The target is the flagellar protein FlaG from Betaproteobacteria, possibly a single domain of it. Its site combines one face of a helix with the exposed edge of a neighboring β-strand.

Target sequence: MLQASSEAVANPTPERILQAVHEIRRAVEPIANNLNFSIDQESGKTVIRVVDSKTREFIRQIPSEELLSISHALSRLAGLLVQAKA

The starting nanobody, numbered sequentially along its chain: QVQLQESGGGLVQTGGSLRLSCKASGRSFSKYYMAWSRQAPGKQREFVASIFSSGKITYYSGSVKGRFTVSRDNAKETVYLQMNDLKPEDSAVYYCAAGSENNVTTRPEDFDYWGRGTQVTVSS

Predicted complex (target, then binder):
């Protein structure tokens, strides 16, 4: 019951994570178009590795939970901007 | 309506390397989410790696992570799979696949187009 809800949030499908990465990449592209993303596992947890596409230097690693939270925040912002007429 | 043709398969010793290519014919290659899958005799086809149309987002199955690298060249309408540190369990027919970025998937049955496959055999 409560544990099942926590596991659903804590263990998103690869498809859900990939879609979120795709949305985030498109949103930041006007500011930083030199980022490459790969999905990785570290200590049994899914993380997203971000690297510079030209230098191939590692920039940072983002936990999948944080990435999904960012994607949700972007969707809320986009919804507010589109709802301006309403 | 895209046709996919794989090449680069062959026989290689354990620990060796191969680079597979998948050439697309038709239009709109640059819009497709592309993937590699493989099928060993008597087993179900399994996902290997995928790459978004931009080339900037990649994903790997756990069995190949760190050993295989997927890439694409949209100008040449080609997807590549660099396979390093090959093992006998990597022996399979490798298939290139294409699908929509509107329905991202890792399940082989959900892709729209498939190539004919190329055989990779890793000897011990």
């Amino acid at each position: 019951m409560l544990q099942a809800s926590s596991e659903a949030v804590a263990n998103p499908t690869p498809e859900r994570i990939l879609q979120a990465v795709h949305e985030i990449r498109r949103a930041v592209e006007p500011i930083a178009n030199n980022l490459n993303f790969s999905i990785d596992q570290e200590s049994g947890k899914t993380v997203i590795r971000v690297v510079d596409s030209k230098t191939r230097e590692f920039i940072r690693q983002i936990p999948s939970e944080e990435l999904l939270s960012i994607s949700h925040a972007l969707s809320r912002l986009a919804g507010l901007l589109v709802q301006a007429k309403a | 309506q895209v046709q996919l043709q794989e090449s680069g398969g062959g026989l290689v010793q354990t620990g060796g390397s191969l680079r597979l290519s998948c050439k697309a014919s038709g239009r709109s290659f640059s819009k497709y989410y592309m993937a590699w899958s493989r099928q060993a005799p008597g087993k179900q086809r399994e996902f290997v790696a995928s790459i978004f149309s931009s080339g900037k987002i990649t994903y790997y199955s756990g069995s190949v992570k760190g050993r295989f690298t997927v890439s694409r060249d949209n100008a040449k309408e080609t997807v590549y799979l660099q396979m390093n540190d090959l093992k006998p369990e990597d022996s399979a027919v490798y298939y290139c696949a294409a699908g929509s970025e509107n329905n991202v998937t890792t399940r082989p049955e959900d892709f729209d187009y498939w190539g004919r496959g190329t055989q990779v055999t890793v000897s011990s």

At the start, the nanobody's CDR2 lay against the target's helical residues P14, L18, V21, H22 and R25 and paired with the strand backbone at F37, while CDR3 reached target E15. All structures and outcomes here were computed, and no affinity was measured.

## Step 1: K56→Q

Binder K56 in CDR2 lay against target R25 and N36, with its positive charge near the arginine's. After the swap, the variant seemed in the predictions to bind more strongly than the starting design, and it became the running best.

Q56 hydrogen-bonded to target R25 and the L35 backbone, keeping the backbone bonds to N33 and F37. Trading charge repulsion for a hydrogen bond probably helped.

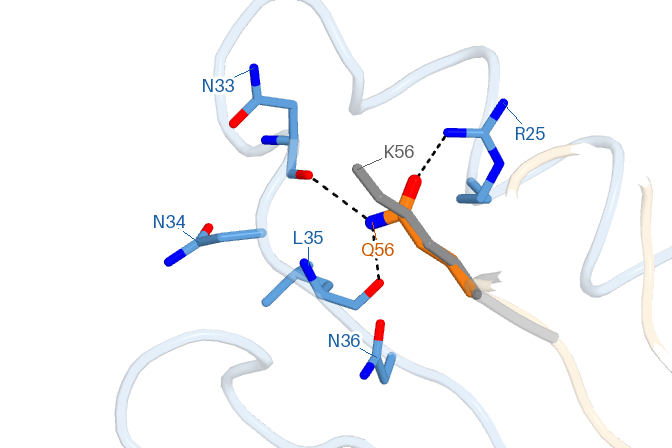
K56→Q near target R25, N33, L35 and N36, with the old side chain gray, the new one orange and target residues blue. Only one of the repeated predictions is pictured each time, with dashes for its possible hydrogen bonds; only those that persist from model to model count as bonds in the text.

## Step 2: T106→Y

Binder T106 in CDR3 hydrogen-bonded to target E15 through both side chain and backbone. In silico, the tyrosine variant's affinity fell far below that of the running best.

Y106 rested against target P14 and E15 without those bonds. Ring contact apparently could not replace them in this design.

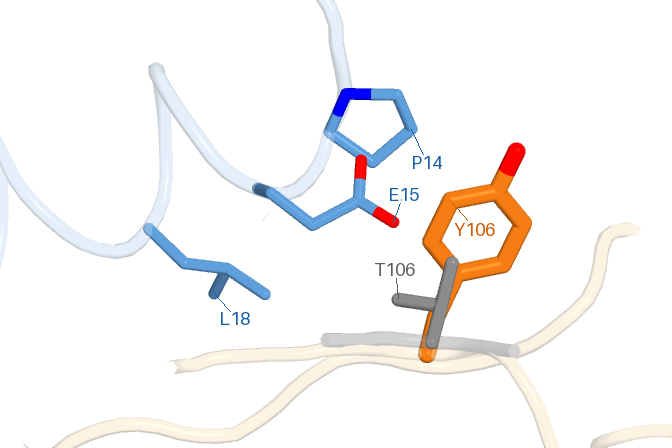
T106→Y beside target P14, E15 and L18.

## Step 3: N103→W

Binder N103, also in CDR3, had no lasting contact with the target. The predicted effect of tryptophan was, in short, much worse.

W103 found no stable partner either, although binder T58 gained a hydrogen bond to the target's F37 backbone. The contacts did not explain the loss.

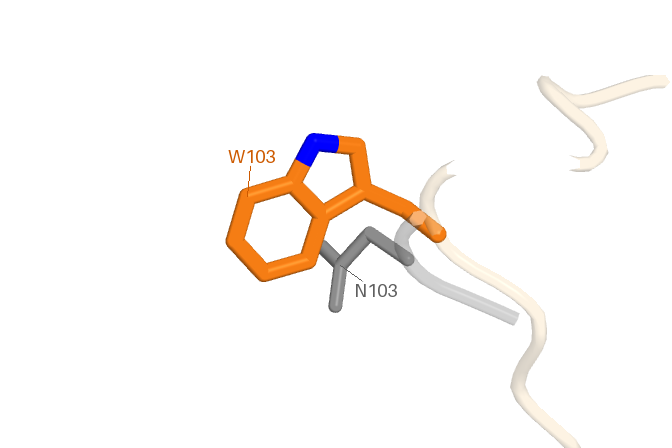
N103→W, with no target residue close enough to draw.

## Step 4: Q56→H/Y59→Q/E101→Q

Binder Q56 bonded to target R25, Y59 covered target P14, L18 and I39, and E101 hydrogen-bonded to target H22. With all three swaps made, the nanobody was expected to bind far worse.

It could not be placed reliably on the target. Removing an aromatic ring from a hydrophobic patch was a plausible cause, but the swaps were not separated.

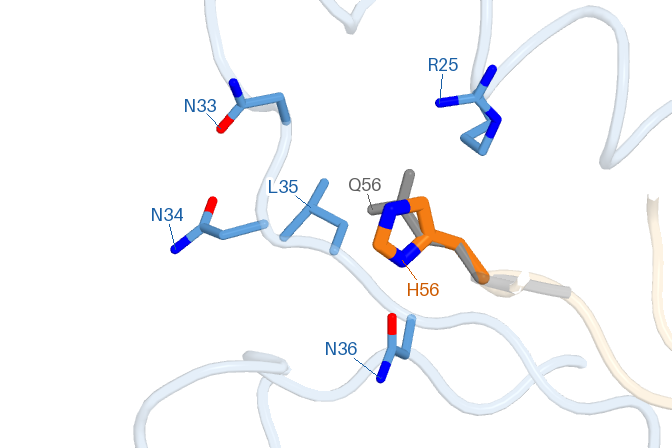
Q56→H, overlaid on the earlier design's pose, near target R25, N33, L35 and N36.

## Step 5: Y59→V

This swap changed only binder Y59, the CDR2 residue covering target P14, L18 and I39. Predicted binding was greatly diminished.

Again no dependable arrangement emerged. Valine is hydrophobic but short, which suggested that the position needed enough reach to span helix and strand.

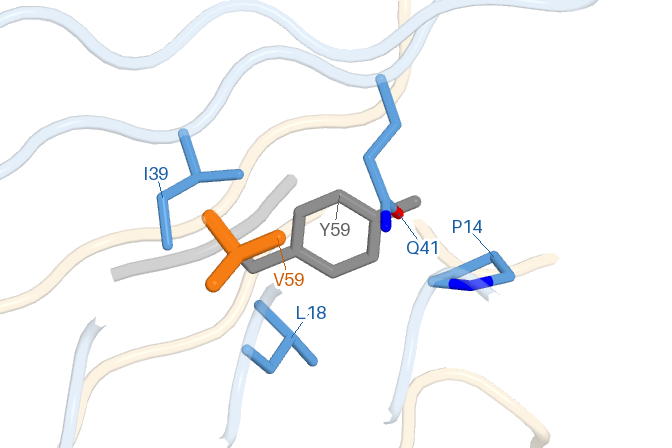
Y59→V among target P14, L18, I39 and Q41.

## Step 6: F52→K/Y59→R/E101→Q

Binder F52 leaned on target L18 and H22, Y59 occupied the adjoining hydrophobic patch, and E101 bonded to target H22. The variant's computed binding underperformed the running best by a wide margin.

Its position on the target was uncertain. Placing two positive charges against a partly nonpolar surface may have been costly, though no single swap could be blamed.

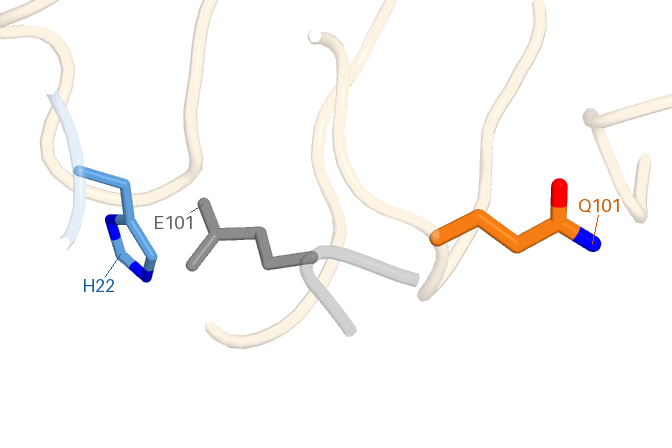
E101→Q beside target H22, overlaid on the earlier design's pose.

## Step 7: F52→D/Q56→H/T58→E

Binder F52 touched target L18 and H22, Q56 bonded to target R25, and T58 paired with target F37 through its backbone. The modelled variant appeared to bind more strongly than the running best and replaced it.

D52 stayed against target H22, and H56 lay on target R25 while hydrogen-bonding to N36 and S53. E58 formed a salt bridge with target R56 and a hydrogen bond to N36. Binder G55 also bonded to target N36, and binder E58 and Y60 extended the backbone pairing to target I39, although binder I57 left target F37. The longer pairing and complementary charge probably helped, but the credit belonged to the swaps jointly.

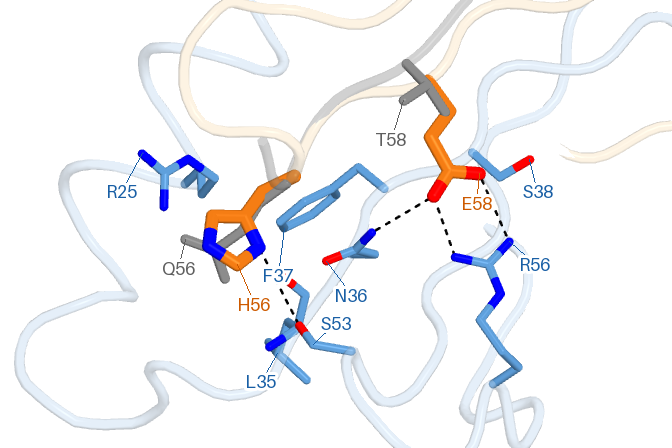
Q56→H and T58→E near target R25, N36, F37, S53 and R56.

## Step 8: E58→V

Binder E58 engaged target R56 and N36 with its side chain, and F37 and I39 with its backbone. With valine, computed affinity declined steeply relative to the running best.

V58 kept the backbone pairing and touched target S38, but the salt bridge and N36 bond vanished, as did the bonds from binder G55 to target N36 and binder H56 to target S53. The carboxylate evidently helped hold this polar network together.

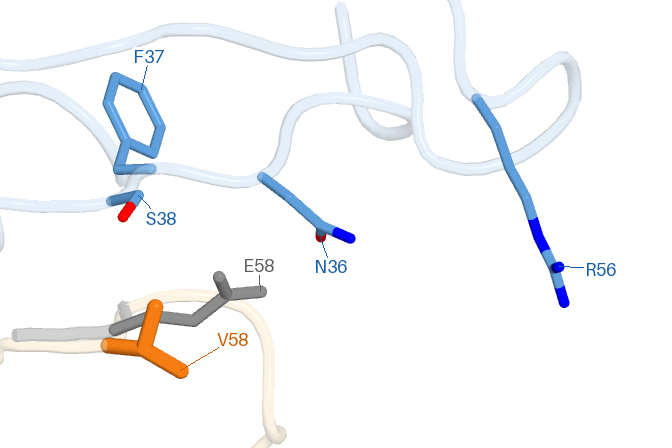
E58→V beside target N36, F37, S38 and R56.

## Step 9: T106→Y

In the current running best, binder T106 simply rested on target P14. The prediction for tyrosine was, in a word, neutral, and T106 was retained.

Y106 touched the same proline. Unlike in step 2, there were no bonds to target E15 to lose, which probably explained the different response.

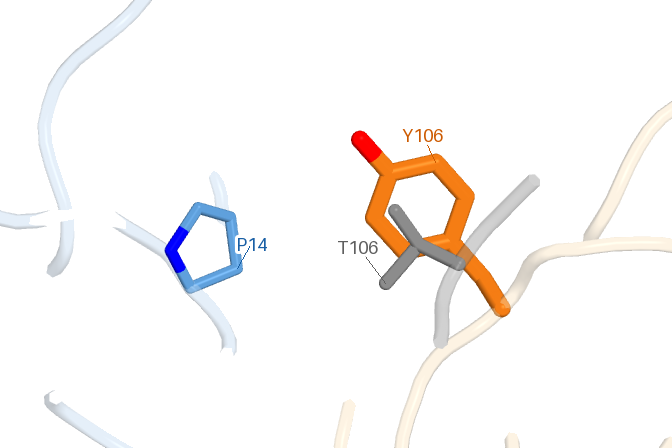
T106→Y beside target P14.

## Step 10: T105→A

Binder T105 in CDR3 only grazed target E15. With alanine there, the nanobody was expected to bind about equally well, so the running best stood.

A105 had no persistent target contact, suggesting that the threonine had contributed little.

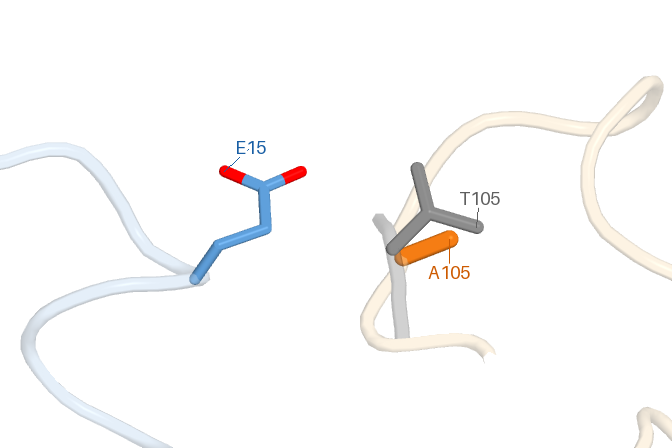
T105→A near target E15.

## Step 11: D52→Y/H56→K/E58→T

Binder D52 touched target H22, while H56 and E58 bonded along the strand and to target S53 and R56, respectively. Modelled binding was sharply reduced in the triple mutant.

No reliable complex emerged. The swaps removed the salt-bridging glutamate and restored a positive charge near target R25, both likely drawbacks, though their effects could not be separated from the tyrosine's.

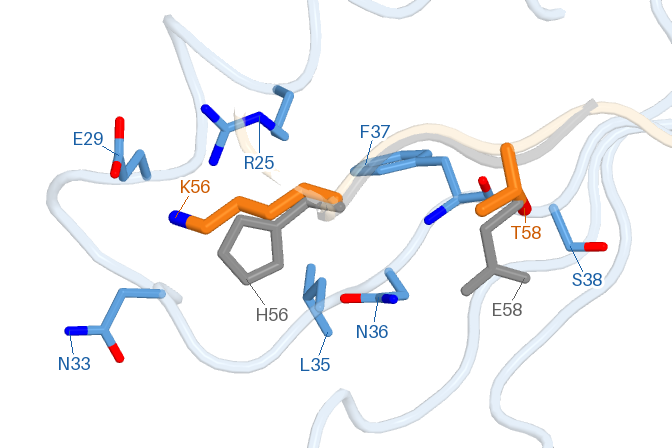
H56→K and E58→T, overlaid on the earlier design's pose, near target R25, N36, F37 and S38.

## Step 12: V104→N

Binder V104 in CDR3 sat against target L18. The asparagine variant outperformed the running best in predicted binding and was carried forward.

N104 kept that contact and also reached target Q19. An amide may have suited this partly polar stretch of helix, although no new hydrogen bond was seen.

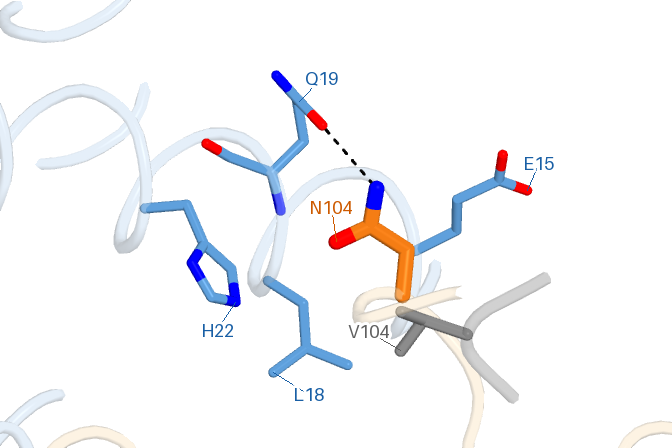
V104→N beside target E15, L18, Q19 and H22.

## Step 13: S54→N/I57→F/N103→L

Binder S54 brushed target R25, I57 nestled against target V21, H22 and R25, and N103 now touched target H22. By prediction, the variant seemed to bind far less strongly than the running best.

Its placement was unresolved. Phenylalanine may have crowded the helix, but either accompanying swap could have contributed.

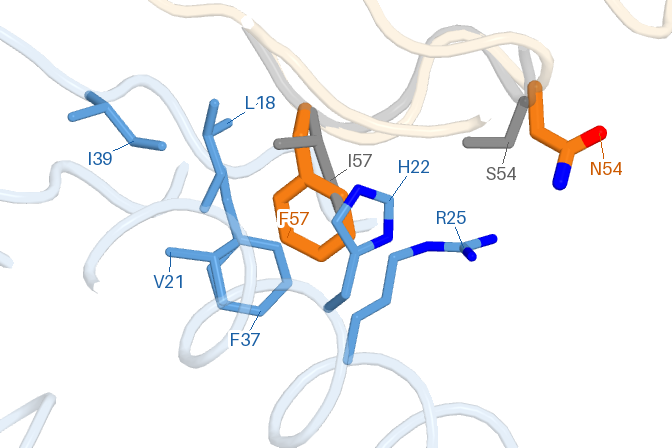
I57→F and S54→N, overlaid on the earlier design's pose, near target V21, H22, R25 and F37.

## Step 14: G55→Q/I57→V/Y59→D

The backbone of binder G55 bonded to target N36, I57 lay against the helix, and Y59 covered its patch while now hydrogen-bonding to target Q41. In silico, affinity dropped far below that of the running best.

No trustworthy binding geometry was found. Lost glycine flexibility, a smaller residue against the helix and a charge on the hydrophobic patch were all possible causes.

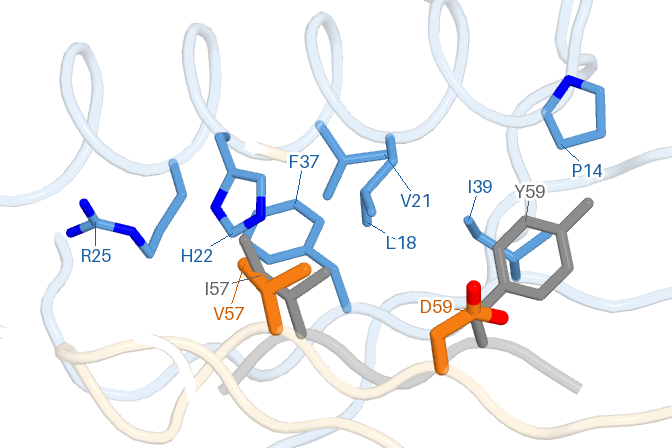
I57→V and Y59→D among target P14, L18, V21, H22, R25 and I39.

## Step 15: Y59→W

Binder Y59 contacted target P14, L18 and I39 and bonded to Q41. The predicted verdict on tryptophan was, in a word, worse.

W59 kept target P14 and I39 and reached I17, but lost L18 and the Q41 bond. Binder D52 also left target H22, and a new salt bridge from binder K65 to target E42 did not compensate. The larger ring probably fitted the patch less well.

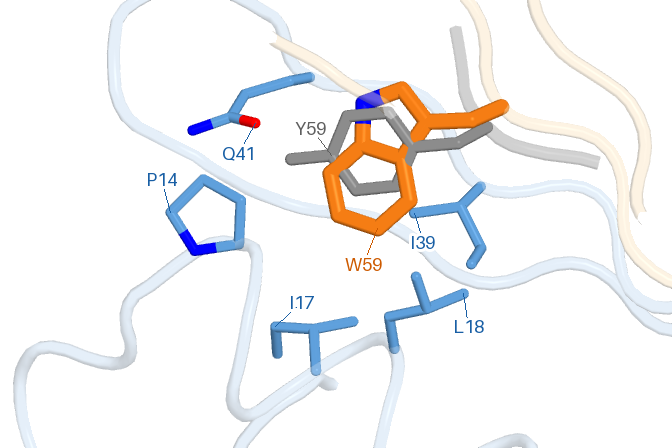
Y59→W among target P14, I17, L18, I39 and Q41.

## Step 16: Y59→N

Here asparagine replaced binder Y59, with its same contacts to target P14, L18, I39 and Q41. With this swap, the nanobody was expected to bind less well.

Of those partners, N59 retained only I39, although binder E58 and Y60 gained contact with target S38. Like valine, asparagine was probably too short to bridge to the helix.

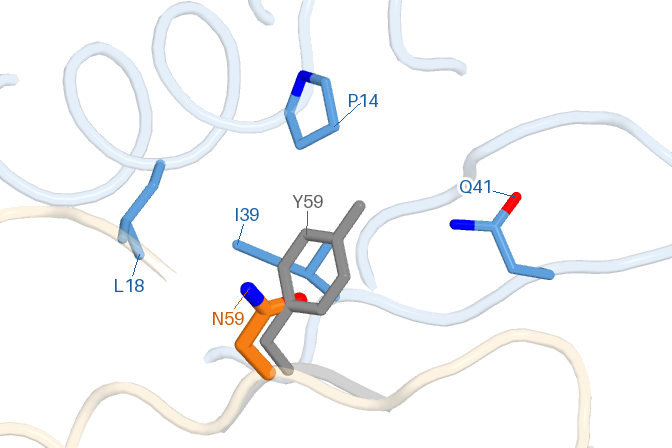
Y59→N near target P14, L18, I39 and Q41.

## The resulting design

The best design overall came from step 12 and carried F52→D/K56→H/T58→E/V104→N. It was predicted to bind far better than the starting nanobody, with a confidently modelled interface.

Final sequence: QVQLQESGGGLVQTGGSLRLSCKASGRSFSKYYMAWSRQAPGKQREFVASIDSSGHIEYYSGSVKGRFTVSRDNAKETVYLQMNDLKPEDSAVYYCAAGSENNNTTRPEDFDYWGRGTQVTVSS

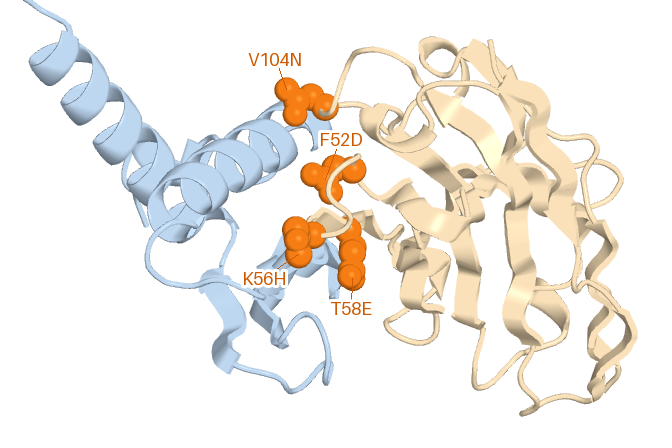
The final complex, with the target pale blue, the binder pale orange and side chains differing from the start as orange spheres.

The predictions favored a CDR2 that paired with the target's strand at F37 and I39, with side chains matched to the surface around it. At binder position 58, they favored glutamate, facing target R56 and N36. At binder 56, they favored a largely uncharged hydrogen-bonding residue, glutamine or, alongside D52 and E58, histidine. At binder 59, tyrosine spanned target P14, L18 and I39 and reached Q41, outperforming every replacement tried.

Against the helix, the favored design kept I57 and placed D52 by target H22, though neither was tested alone. In CDR3, asparagine was preferred to valine at 104, while 105 and 106 tolerated the swaps tried once they carried no hydrogen bonds to the target. The predictions argued against a positive charge beside target R25, loss of the acid facing target R56, a smaller or larger ring or side chain in place of binder Y59, and tryptophan at binder 103.